Researcher: The target is ribosomal RNA small subunit methyltransferase E from Corynebacterium: MSLPVFFASAPLSQVGEATELTGPEARHAVTVKRIGLGERIQLIDGAGRWAEIEVTETVGKDHLTGVVLNAGECERPEPYVIVVQALPKAERSELAVDLATQAGADEIIPWQAARCIAKWQGAKRSKGVQKWQSAAAAAAKQSRRVTVPEVWEPVSTAQLAQLIDGHTAVVLHEEASQPLAQLAPEFSGTVFLIVGPEGGIGDDEVALLRSAGAQPVVLGPQVLRTASAAMVALSVIGAATSRWGG

The starting design is a 93-residue minibinder: GANNYILMIVLKFIWWVARKFGDYVSEEEIERFKKEIEATPPEGYEERLEKAYEAIARILENNPKISEKKKKILLAKLKRRYEQKMKELERAE

Computed backbone of the complex, before any changes:
């Protein structure tokens, strides 16, 4: 059974040691989630280390202390799935990150595809990455993950093609004939899962990604919105591989 | 392909530093680290990552506006991230 997750503000303590949570994260725990004495919570560093603590005291609205009961580091998932997400329309942008994170994305690469309505240039570039990273962190806590997917600096289609060359890569394309479910059982190592924008992936972009080794795949008979596609694909991969015990 | 992915592992360390330590490491220093990494041949990536980590640690250690308690916390986070990225780099090579 999973525990409520909070980010540690200091290095995680060892089993048997006292520890504390302070600041805004502690306020979230104590005041918003109303975590109290004797309850168990999980502290994480966002990069795979975790500590299960039993709360021994809460102080005010934004401080708790506890003792570490257990601690560890999670293993790297196999296959390791990097979601390449074409920038969705602004109102759905963080939703795509939220859903991909809940479904187990290991890393998220924003992709400035040709047909993206959103453009991340100048100050919007760094703000976009920051908003996606914050969304990933929030979704990781809500889904009780010990890892937060890292959000990359955005890539162009040419950069994406260079990046995936030599790696397993699939691109979700509704006119493709190869079902992802048929390929997924053979996935190993690092897998790039490429999701296009609402307007689709241009023919030149598909050709470039295919030349770099990406295989176009289809999920099911329904057309999915770009914000949902990664989550569905991650679920197919999870069910078909050892990622979900498969 | 493989060299581009490996290069990105090293650059991810700098991206993380920019996001997490932007109050302490200037944009000019970040850009310099990025340029040094981008100019590094593939056989030098491990040394470059180590050099960047050491330089950033020194910047934090020498900042008089950071309390000693906070320096210890920041340096521990930096070291953990560096170790994580070095492990990723060795796995990819």
């Amino acid at each position: 059974m999973s525990l409520p997750v909070f980010f540690a503000s200091a290095p995680l303590s060892q089993v048997g040691e006292a520890t504390e949570l302070t600041g805004p994260e502690a306020r979230h725990a104590v005041t918003v989630k109303r975590i109290g004495l004797g309850e168990r919570i999980q502290l994480i560093d966002g990069a795979g280390r975790w500590a299960e603590i039993e709360v021994t005291e809460t102080v005010g609205k934004d401080h708790l202390t506890g003792v570490v009961l257990n601690a560890g580091e999670c293993e790297r998932p196999e296959p390791y799935v990097i979601v390449v997400q074409a920038l969705p329309k602004a109102e759905r942008s963080e939703l795509a990150v939220d859903l991909a994170t809940q479904a187990g994305a290991d890393e998220i690469i924003p992709w400035q595809a040709a047909r993206c309505i959103a453009k991340w240039q100048g100050a919007k570039r760094s703000k976009g990455v920051q908003k996606w990273q914050s969304a990933a962190a929030a979704a990781a806590k809500q889904s009780r993950r010990v890892t937060v997917p890292e959000v990359w600096e955005p890539v162009s289609t040419a950069q994406l093609a260079q990046l995936i060359d030599g790696h397993t890569a699939v691109v979700l394309h509704e006119e493709a004939s190869q079902p992802l479910a048929q390929l997924a059982p053979e996935f190993s190592g690092t897998v790039f899962l490429i999701v296009g924008p609402e307007g689709g992936i241009g023919d030149d972009e598909v050709a470039l990604l295919r030349s770099a080794g990406a295989q176009p795949v289809v999920l099911g008979p329904q057309v999915l919105r770009t914000a949902s596609a990664a989550m569905v694909a991650l679920s197919v991969i999870g069910a078909a591989t050892s990622r979900w015990g498969g | 392909g493989a060299n581009n992915y490996i290069l990105m592992i090293v650059l991810k360390f700098i991206w993380w530093v920019a996001r997490k330590f932007g109050d302490y490491v200037s944009e000019e220093e970040i850009e310099r680290f990025k340029k040094e990494i981008e100019a590094t041949p593939p056989e030098g990536y491990e040394e470059r990552l180590e050099k960047a980590y050491e330089a950033i640690a020194r910047i934090l250690e020498n900042n008089p506006k950071i309390s000693e308690k906070k320096k210890k916390i920041l340096l521990a986070k930096l070291k953990r991230r560096y170790e994580q990225k070095m492990k990723e780099l060795e796995r990819a090579e």

How does it sit?

Modeller: Every structure and binding effect here is computed, not measured. On binder helix 1, Tyr5 nestles among the target's Ile82, Trp152, Leu163, His167 and Phe192, while Met8, Lys12 and Trp15 also lean on Trp152. Helix 4 adds salt bridges to the target's acidic Asp45, Glu73 and Glu150.

Researcher: Binder Arg19 pairs with target Glu150, Arg80 bridges Asp45 and Glu73 beside Arg49, and Arg91 rests against target Arg76. Does making R19L, R80Y and R91Y sacrifice binding strength?

Modeller: Yes, predicted strength falls sharply, and no reliable pose emerges. Removing charges that complement the target's acids is a likely cause.

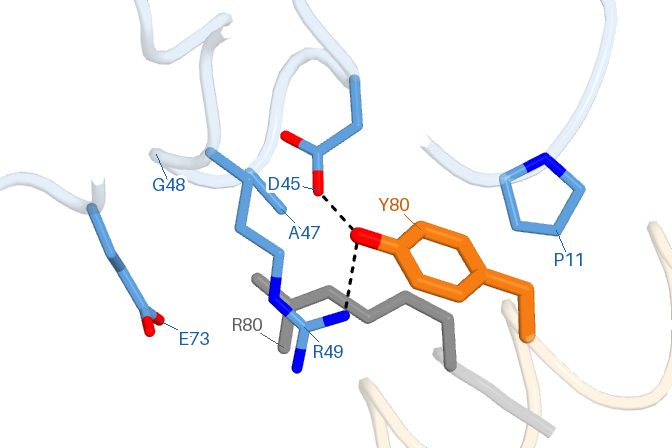
R80Y near target Asp45, Arg49 and Glu73, with the old side chain gray, the new one orange and target residues blue. Dashes in these pictures mark polar contacts in a single prediction; the text follows the consensus of the predictions, so the two can differ.

Researcher: Binder Asn4 touches target Gln162, Tyr5 fills the patch around Trp152, and Arg80 holds its acidic partners. Will the target be bound less tightly after N4Y, Y5A and R80M?

Modeller: Yes, far less tightly in the prediction, with no dependable placement. Losing both the aromatic packing and the salt bridges probably leaves too little to hold on with.

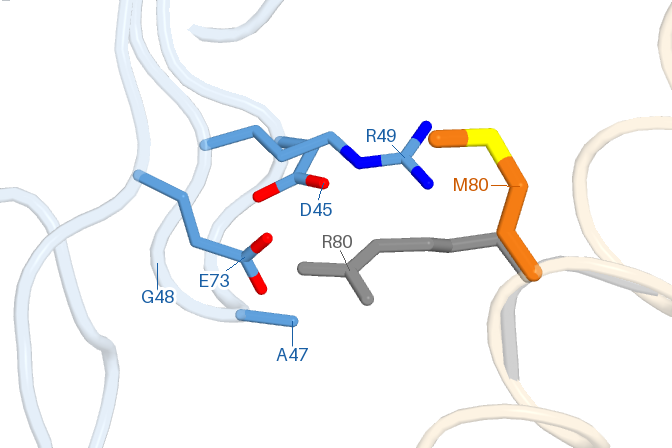
R80M, with the variant laid onto the earlier pose, near target Asp45, Arg49 and Glu73.

Researcher: Binder Ala2 grazes target Asp165 and His167, Tyr5 occupies that same patch, and Lys85 pairs with Glu150. Where does the A2G, Y5H, K85Y variant land relative to the parent sequence?

Modeller: Far below it in predicted binding, and its pose is uncertain. Histidine may be too small and polar for the patch, and glycine may loosen the helix.

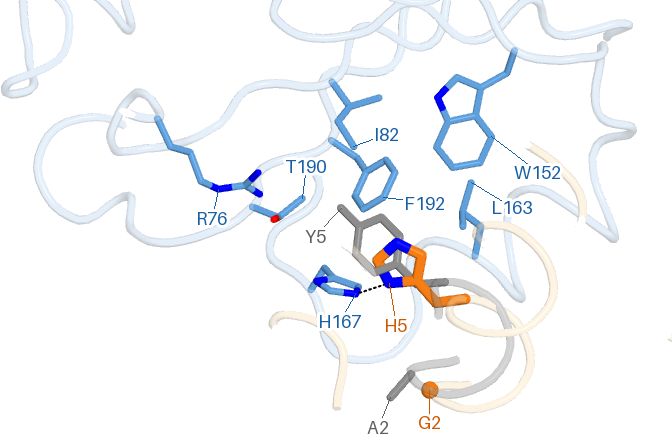
Y5H and A2G near target Ile82, Trp152, Leu163, His167 and Phe192.

Researcher: Binder Gly1 only brushes the target around Gln162, which Asn4 rests on. Assess whether G1S with N4Y damages binding.

Modeller: It doesn't; predicted binding improves greatly, and this becomes the parent sequence. Ser1 forms a backbone-to-backbone hydrogen bond with target Gln162, and Tyr4 spreads over Gln159, Gln162 and Leu163. The ring plausibly extends the packing beside Tyr5, though either replacement could contribute.

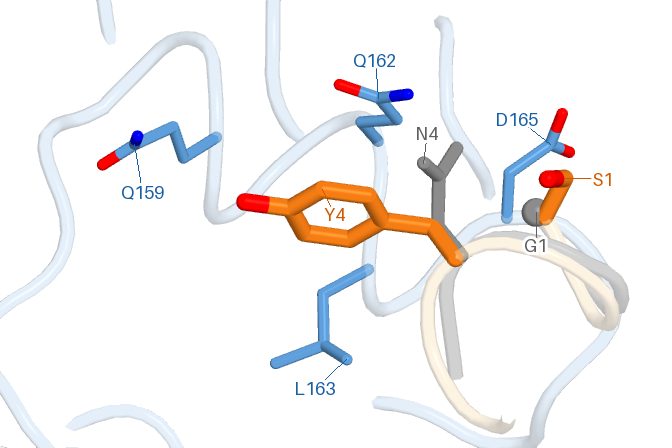
G1S and N4Y near target Gln159, Gln162 and Leu163.

Researcher: Binder Ser1 now has that bond, Lys77 hydrogen-bonds to the backbone of target Ser9, and Arg91 adjoins Arg76. Does combining S1V, K77E and R91D sacrifice binding strength?

Modeller: Yes, much of the modelled strength goes. Val1 and Asp91 make no lasting contact, and Glu77 scarcely reaches Ser9. Glutamate cannot donate lysine's hydrogen bond, which may explain part of the loss.

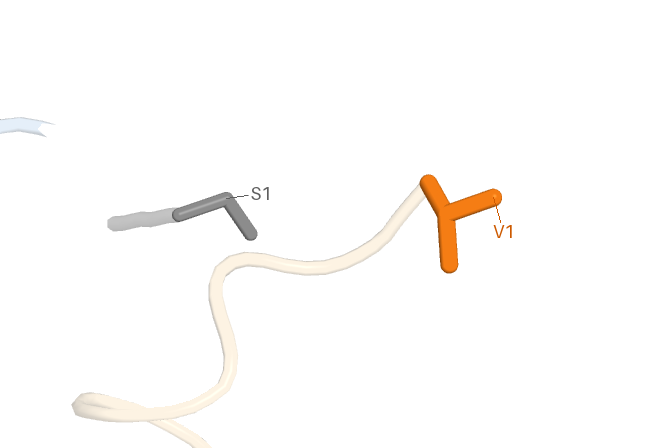
S1V, with the old binder laid onto the new pose and no target residue close enough to draw.

Researcher: Binder Lys65 is off the interface, Gln84 skims target Asp45 and Ala47, and Lys85 pairs with Glu150. Will the target be bound less tightly after K65E, Q84N and K85Q?

Modeller: No, more tightly by prediction, so all three carry forward. Glu65 and Gln85 stay clear of the target, and Asn84 just brushes Ala47. Binder Lys12 also stops packing against Glu150, and Ile73 against Ala10. The contacts don't explain this gain.

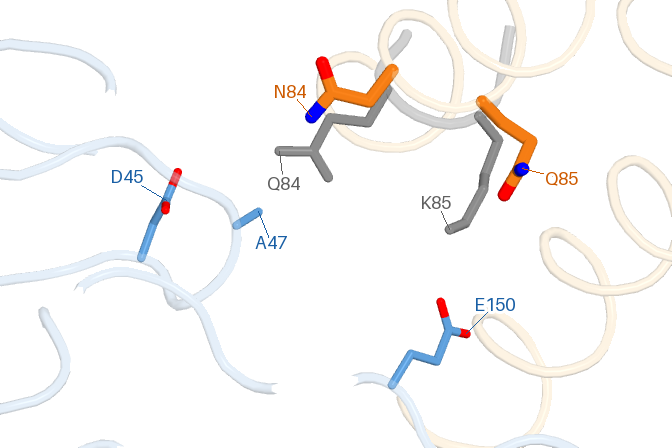
Q84N and K85Q near target Asp45, Ala47 and Glu150.

Researcher: Binder Trp16 grazes target Glu150, Arg19 bonds to Glu150 and the Val151 backbone, and Arg91 meets Arg76. Where does the W16A, R19H, R91D variant land?

Modeller: Below the parent sequence in computed binding. His19 packs and hydrogen-bonds with target Gln133, while Ala16 and Asp91 hold nothing. The shorter, mostly neutral histidine seems a poor substitute for a salt-bridging arginine.

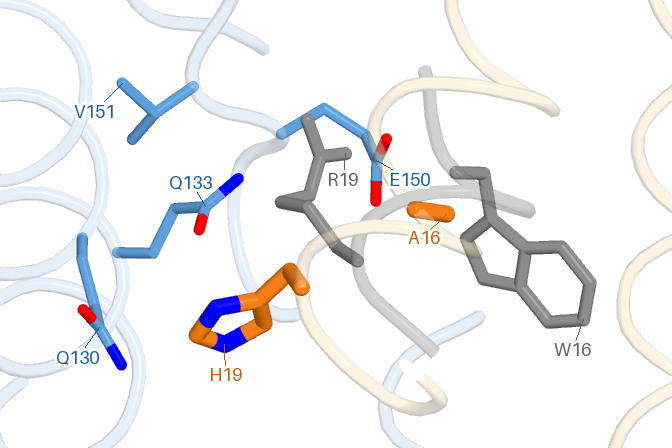
R19H and W16A near target Gln133, Glu150 and Val151.

Researcher: Binder Ser1 bonds to target Gln162, and Arg80 to Asp45 and Glu73. Assess whether S1R with R80M damages binding.

Modeller: It does; predicted binding suffers badly. The binder adopts a different pose, with Arg1 free and Met80 against target Trp152, Glu153 and Val155. This suggests that Arg80's salt bridges help position the binder.

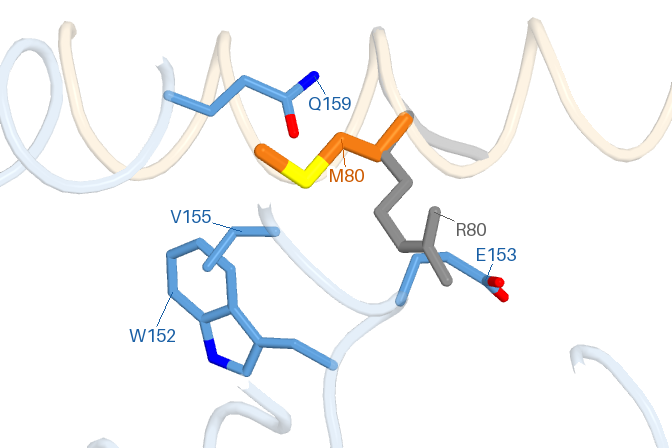
R80M, with the old binder laid onto the new pose, near target Trp152, Glu153 and Val155.

Researcher: Binder Trp15 lies on target Trp152 and Glu153, while Ala18 has no regular partner. Does W15I with A18K sacrifice binding strength?

Modeller: No, predicted strength improves, and both join the parent sequence. Ile15 keeps the Glu153 contact, Lys18 stays unengaged, and binder Arg19 switches its salt bridge from Glu150 to Glu153. A smaller residue at 15 may make room for that pairing.

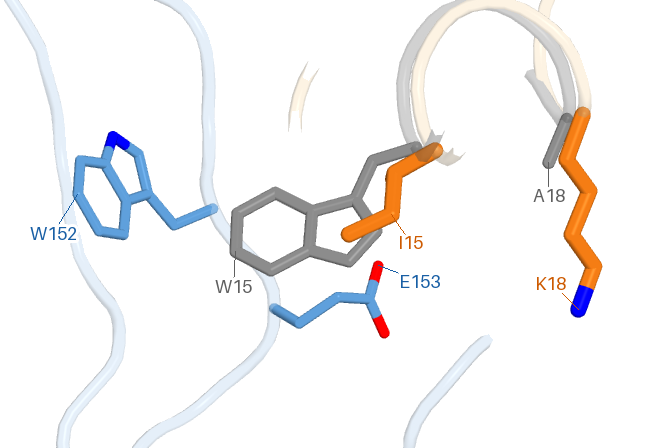
W15I and A18K near target Trp152 and Glu153.

Researcher: Binder Ser1 holds target Gln162, and Tyr4 covers Gln159, Gln162 and Leu163. Will the target be bound less tightly after S1Y and Y4N?

Modeller: Yes, much less tightly, as modelled. Tyr1 finds no stable partner, and Asn4 packs and hydrogen-bonds with Gln162 alone. That apparently cannot replace the ring's broad coverage and the lost backbone bond.

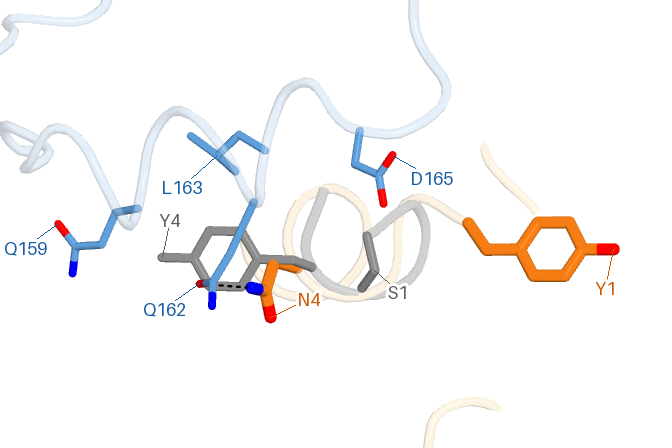
Y4N and S1Y near target Gln159, Gln162 and Leu163.

Researcher: Binder Lys12 pairs with target Glu107 and lies along Trp152, and Ser1 bonds to Gln162. Where does the S1R, K12L variant land?

Modeller: Far below the parent sequence in predicted affinity. Arg1 gains a salt bridge to target Asp165, Leu12 still meets Trp152, and further contacts appear elsewhere. These seem not to repay the lost links to Glu107 and Gln162.

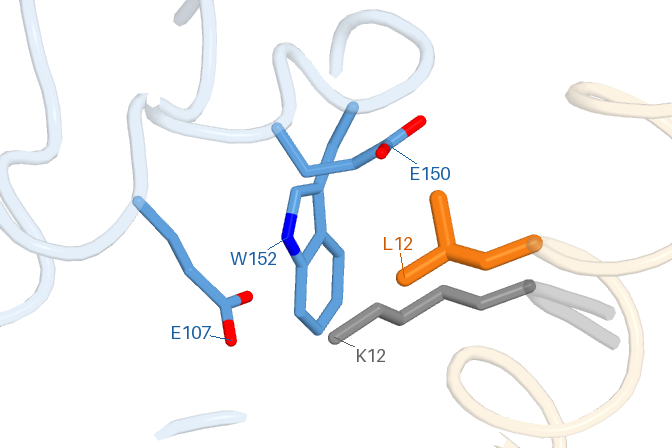
K12L near target Glu107, Glu150 and Trp152.

Researcher: Binder Arg19 engages target Glu153 and the Val151 backbone, and Lys77 the Ser9 backbone. Assess whether R19D with K77A damages binding.

Modeller: It does; computed binding suffers heavily. Neither new residue keeps hold of the target. Aspartate is probably repelled by this acidic stretch, and alanine's side chain cannot hydrogen-bond.

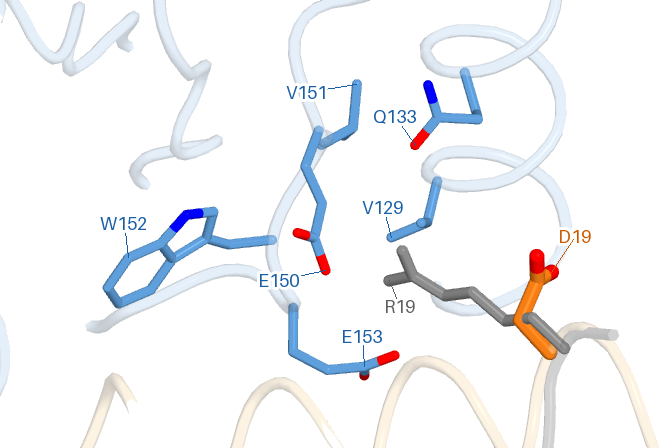
R19D near target Glu150, Val151 and Glu153.

Researcher: Binder Lys12 spans target Glu107 and Trp152, whereas Lys69 has no settled contact. Does K12V with K69H sacrifice binding strength?

Modeller: Yes, the predicted loss is large. Val12 packs against Glu150 and Trp152 but cannot pair with Glu107, and binder Arg19 leaves Val151 and Glu153 for Glu150 and Gln133. As with leucine, hydrophobic contact alone looks insufficient at position 12.

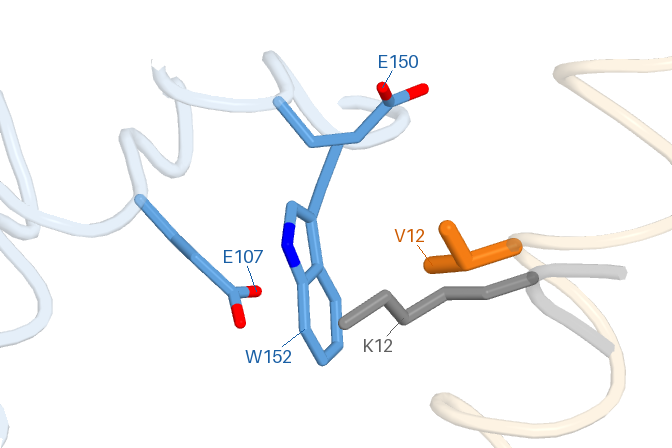
K12V near target Glu107, Glu150 and Trp152.

Researcher: Binder Ile15 touches target Glu153, and Ile30, on helix 2, is outside the interface. Will the target be bound less tightly after I15R and I30V?

Modeller: Yes, less tightly in the prediction. Arg15 lies on Trp152 and Glu153, as tryptophan does, and binder Arg19 trades its Val151 and Glu153 bonds for contact with Gln133. A long side chain here may crowd it out.

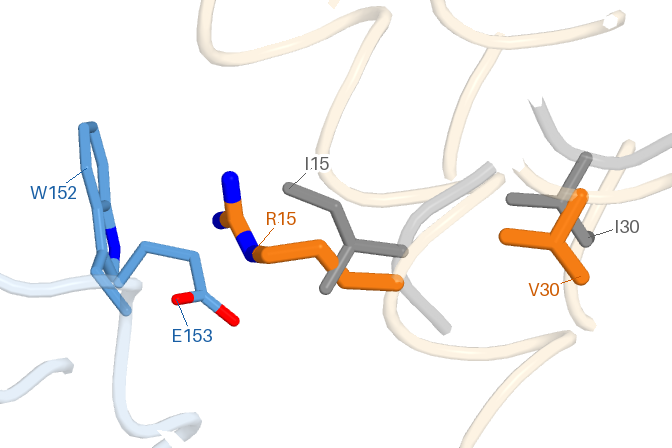
I15R and I30V near target Trp152 and Glu153.

Researcher: Binder Ala76 and Asn84 lightly touch target Pro11 and Ala47 respectively, and Arg91 leans on target Arg76. Where does the A76V, N84R, R91Q variant land?

Modeller: Far below the parent sequence in modelled binding. Val76 settles against Pro11, Arg84 meets Ala47 and pairs with Glu150, and Gln91 hardly reaches Arg76. However, binder Arg80 loses its Glu73 bridge, which may outweigh the additions.

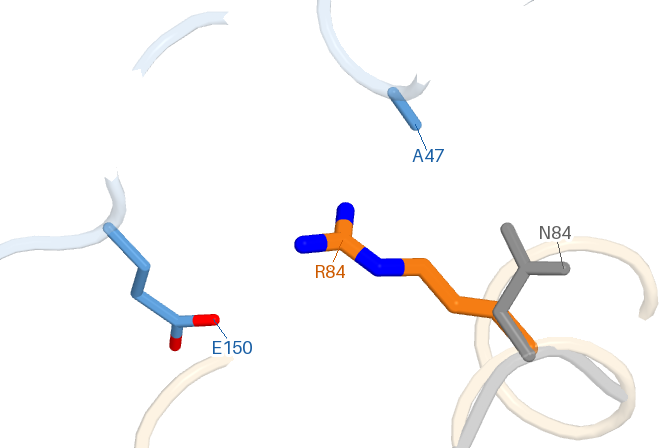
N84R near target Ala47 and Glu150.

Researcher: Binder Ala76 skims target Pro11, and Glu88 sits near the similarly charged target Glu107. Assess whether A76P with E88H damages binding.

Modeller: It does; predicted binding suffers severely. His88 hydrogen-bonds to Glu107 and rests on target Tyr80, and the binder's N-terminus gains contacts, but Arg19 loses Val151 and Arg80 loses Glu73. Proline may distort helix 4, masking any benefit from histidine.

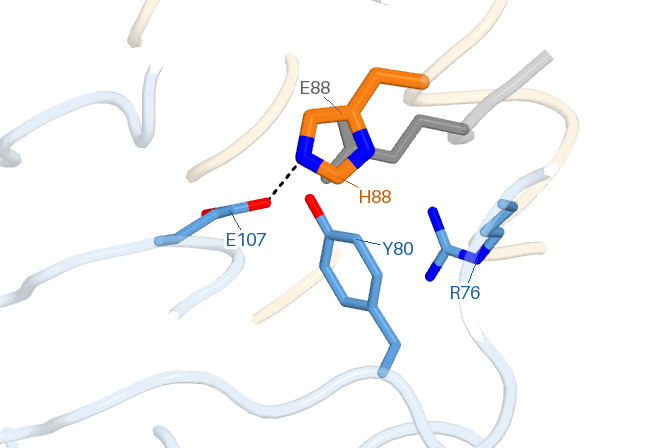
E88H near target Arg76, Tyr80 and Glu107.

Researcher: Which design comes out best?

Modeller: The one carrying G1S, N4Y, W15I, A18K, K65E, Q84N and K85Q. It is predicted to bind far better than the starting design, with a confidently modelled interface: SANYYILMIVLKFIIWVKRKFGDYVSEEEIERFKKEIEATPPEGYEERLEKAYEAIARILENNPEISEKKKKILLAKLKRRYENQMKELERAE

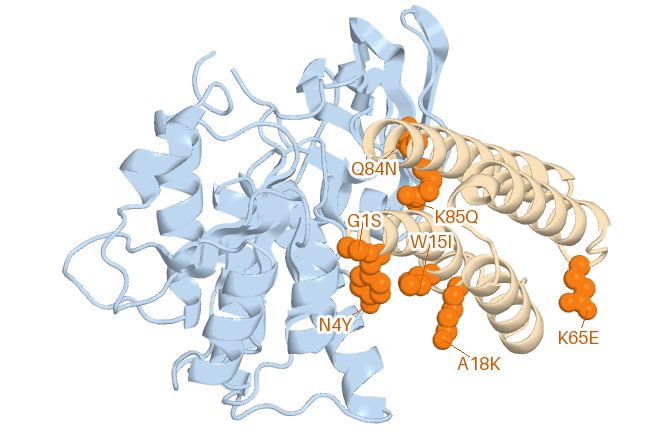
The final complex, with the target pale blue, the binder pale orange and side chains that differ from the start as orange spheres.

Researcher: What does this target want from a binder?

Modeller: The replacements come in groups, so individual roles are inferred. The predictions favor aromatic and hydrophobic packing on helix 1: Tyr4 over target Gln159, Gln162 and Leu163, Tyr5 among Trp152, Leu163, His167 and Phe192, and Met8 alongside. They also favor a small serine at position 1 and a compact isoleucine at 15.

Around that patch they favor long, positive side chains: binder Lys12 for target Glu107, Arg19 for Glu153, Lys77 for the Ser9 backbone, Arg80 for Asp45 and Glu73, and Arg81 for Glu150. The salt bridge from position 85 appears dispensable.

They disfavor shrinking those tyrosines, removing the positive charge at 12, 19, 77 or 80, adding bulk at 1 or 15, and putting proline inside helix 4. New contacts seldom help predicted binding when these established ones are lost.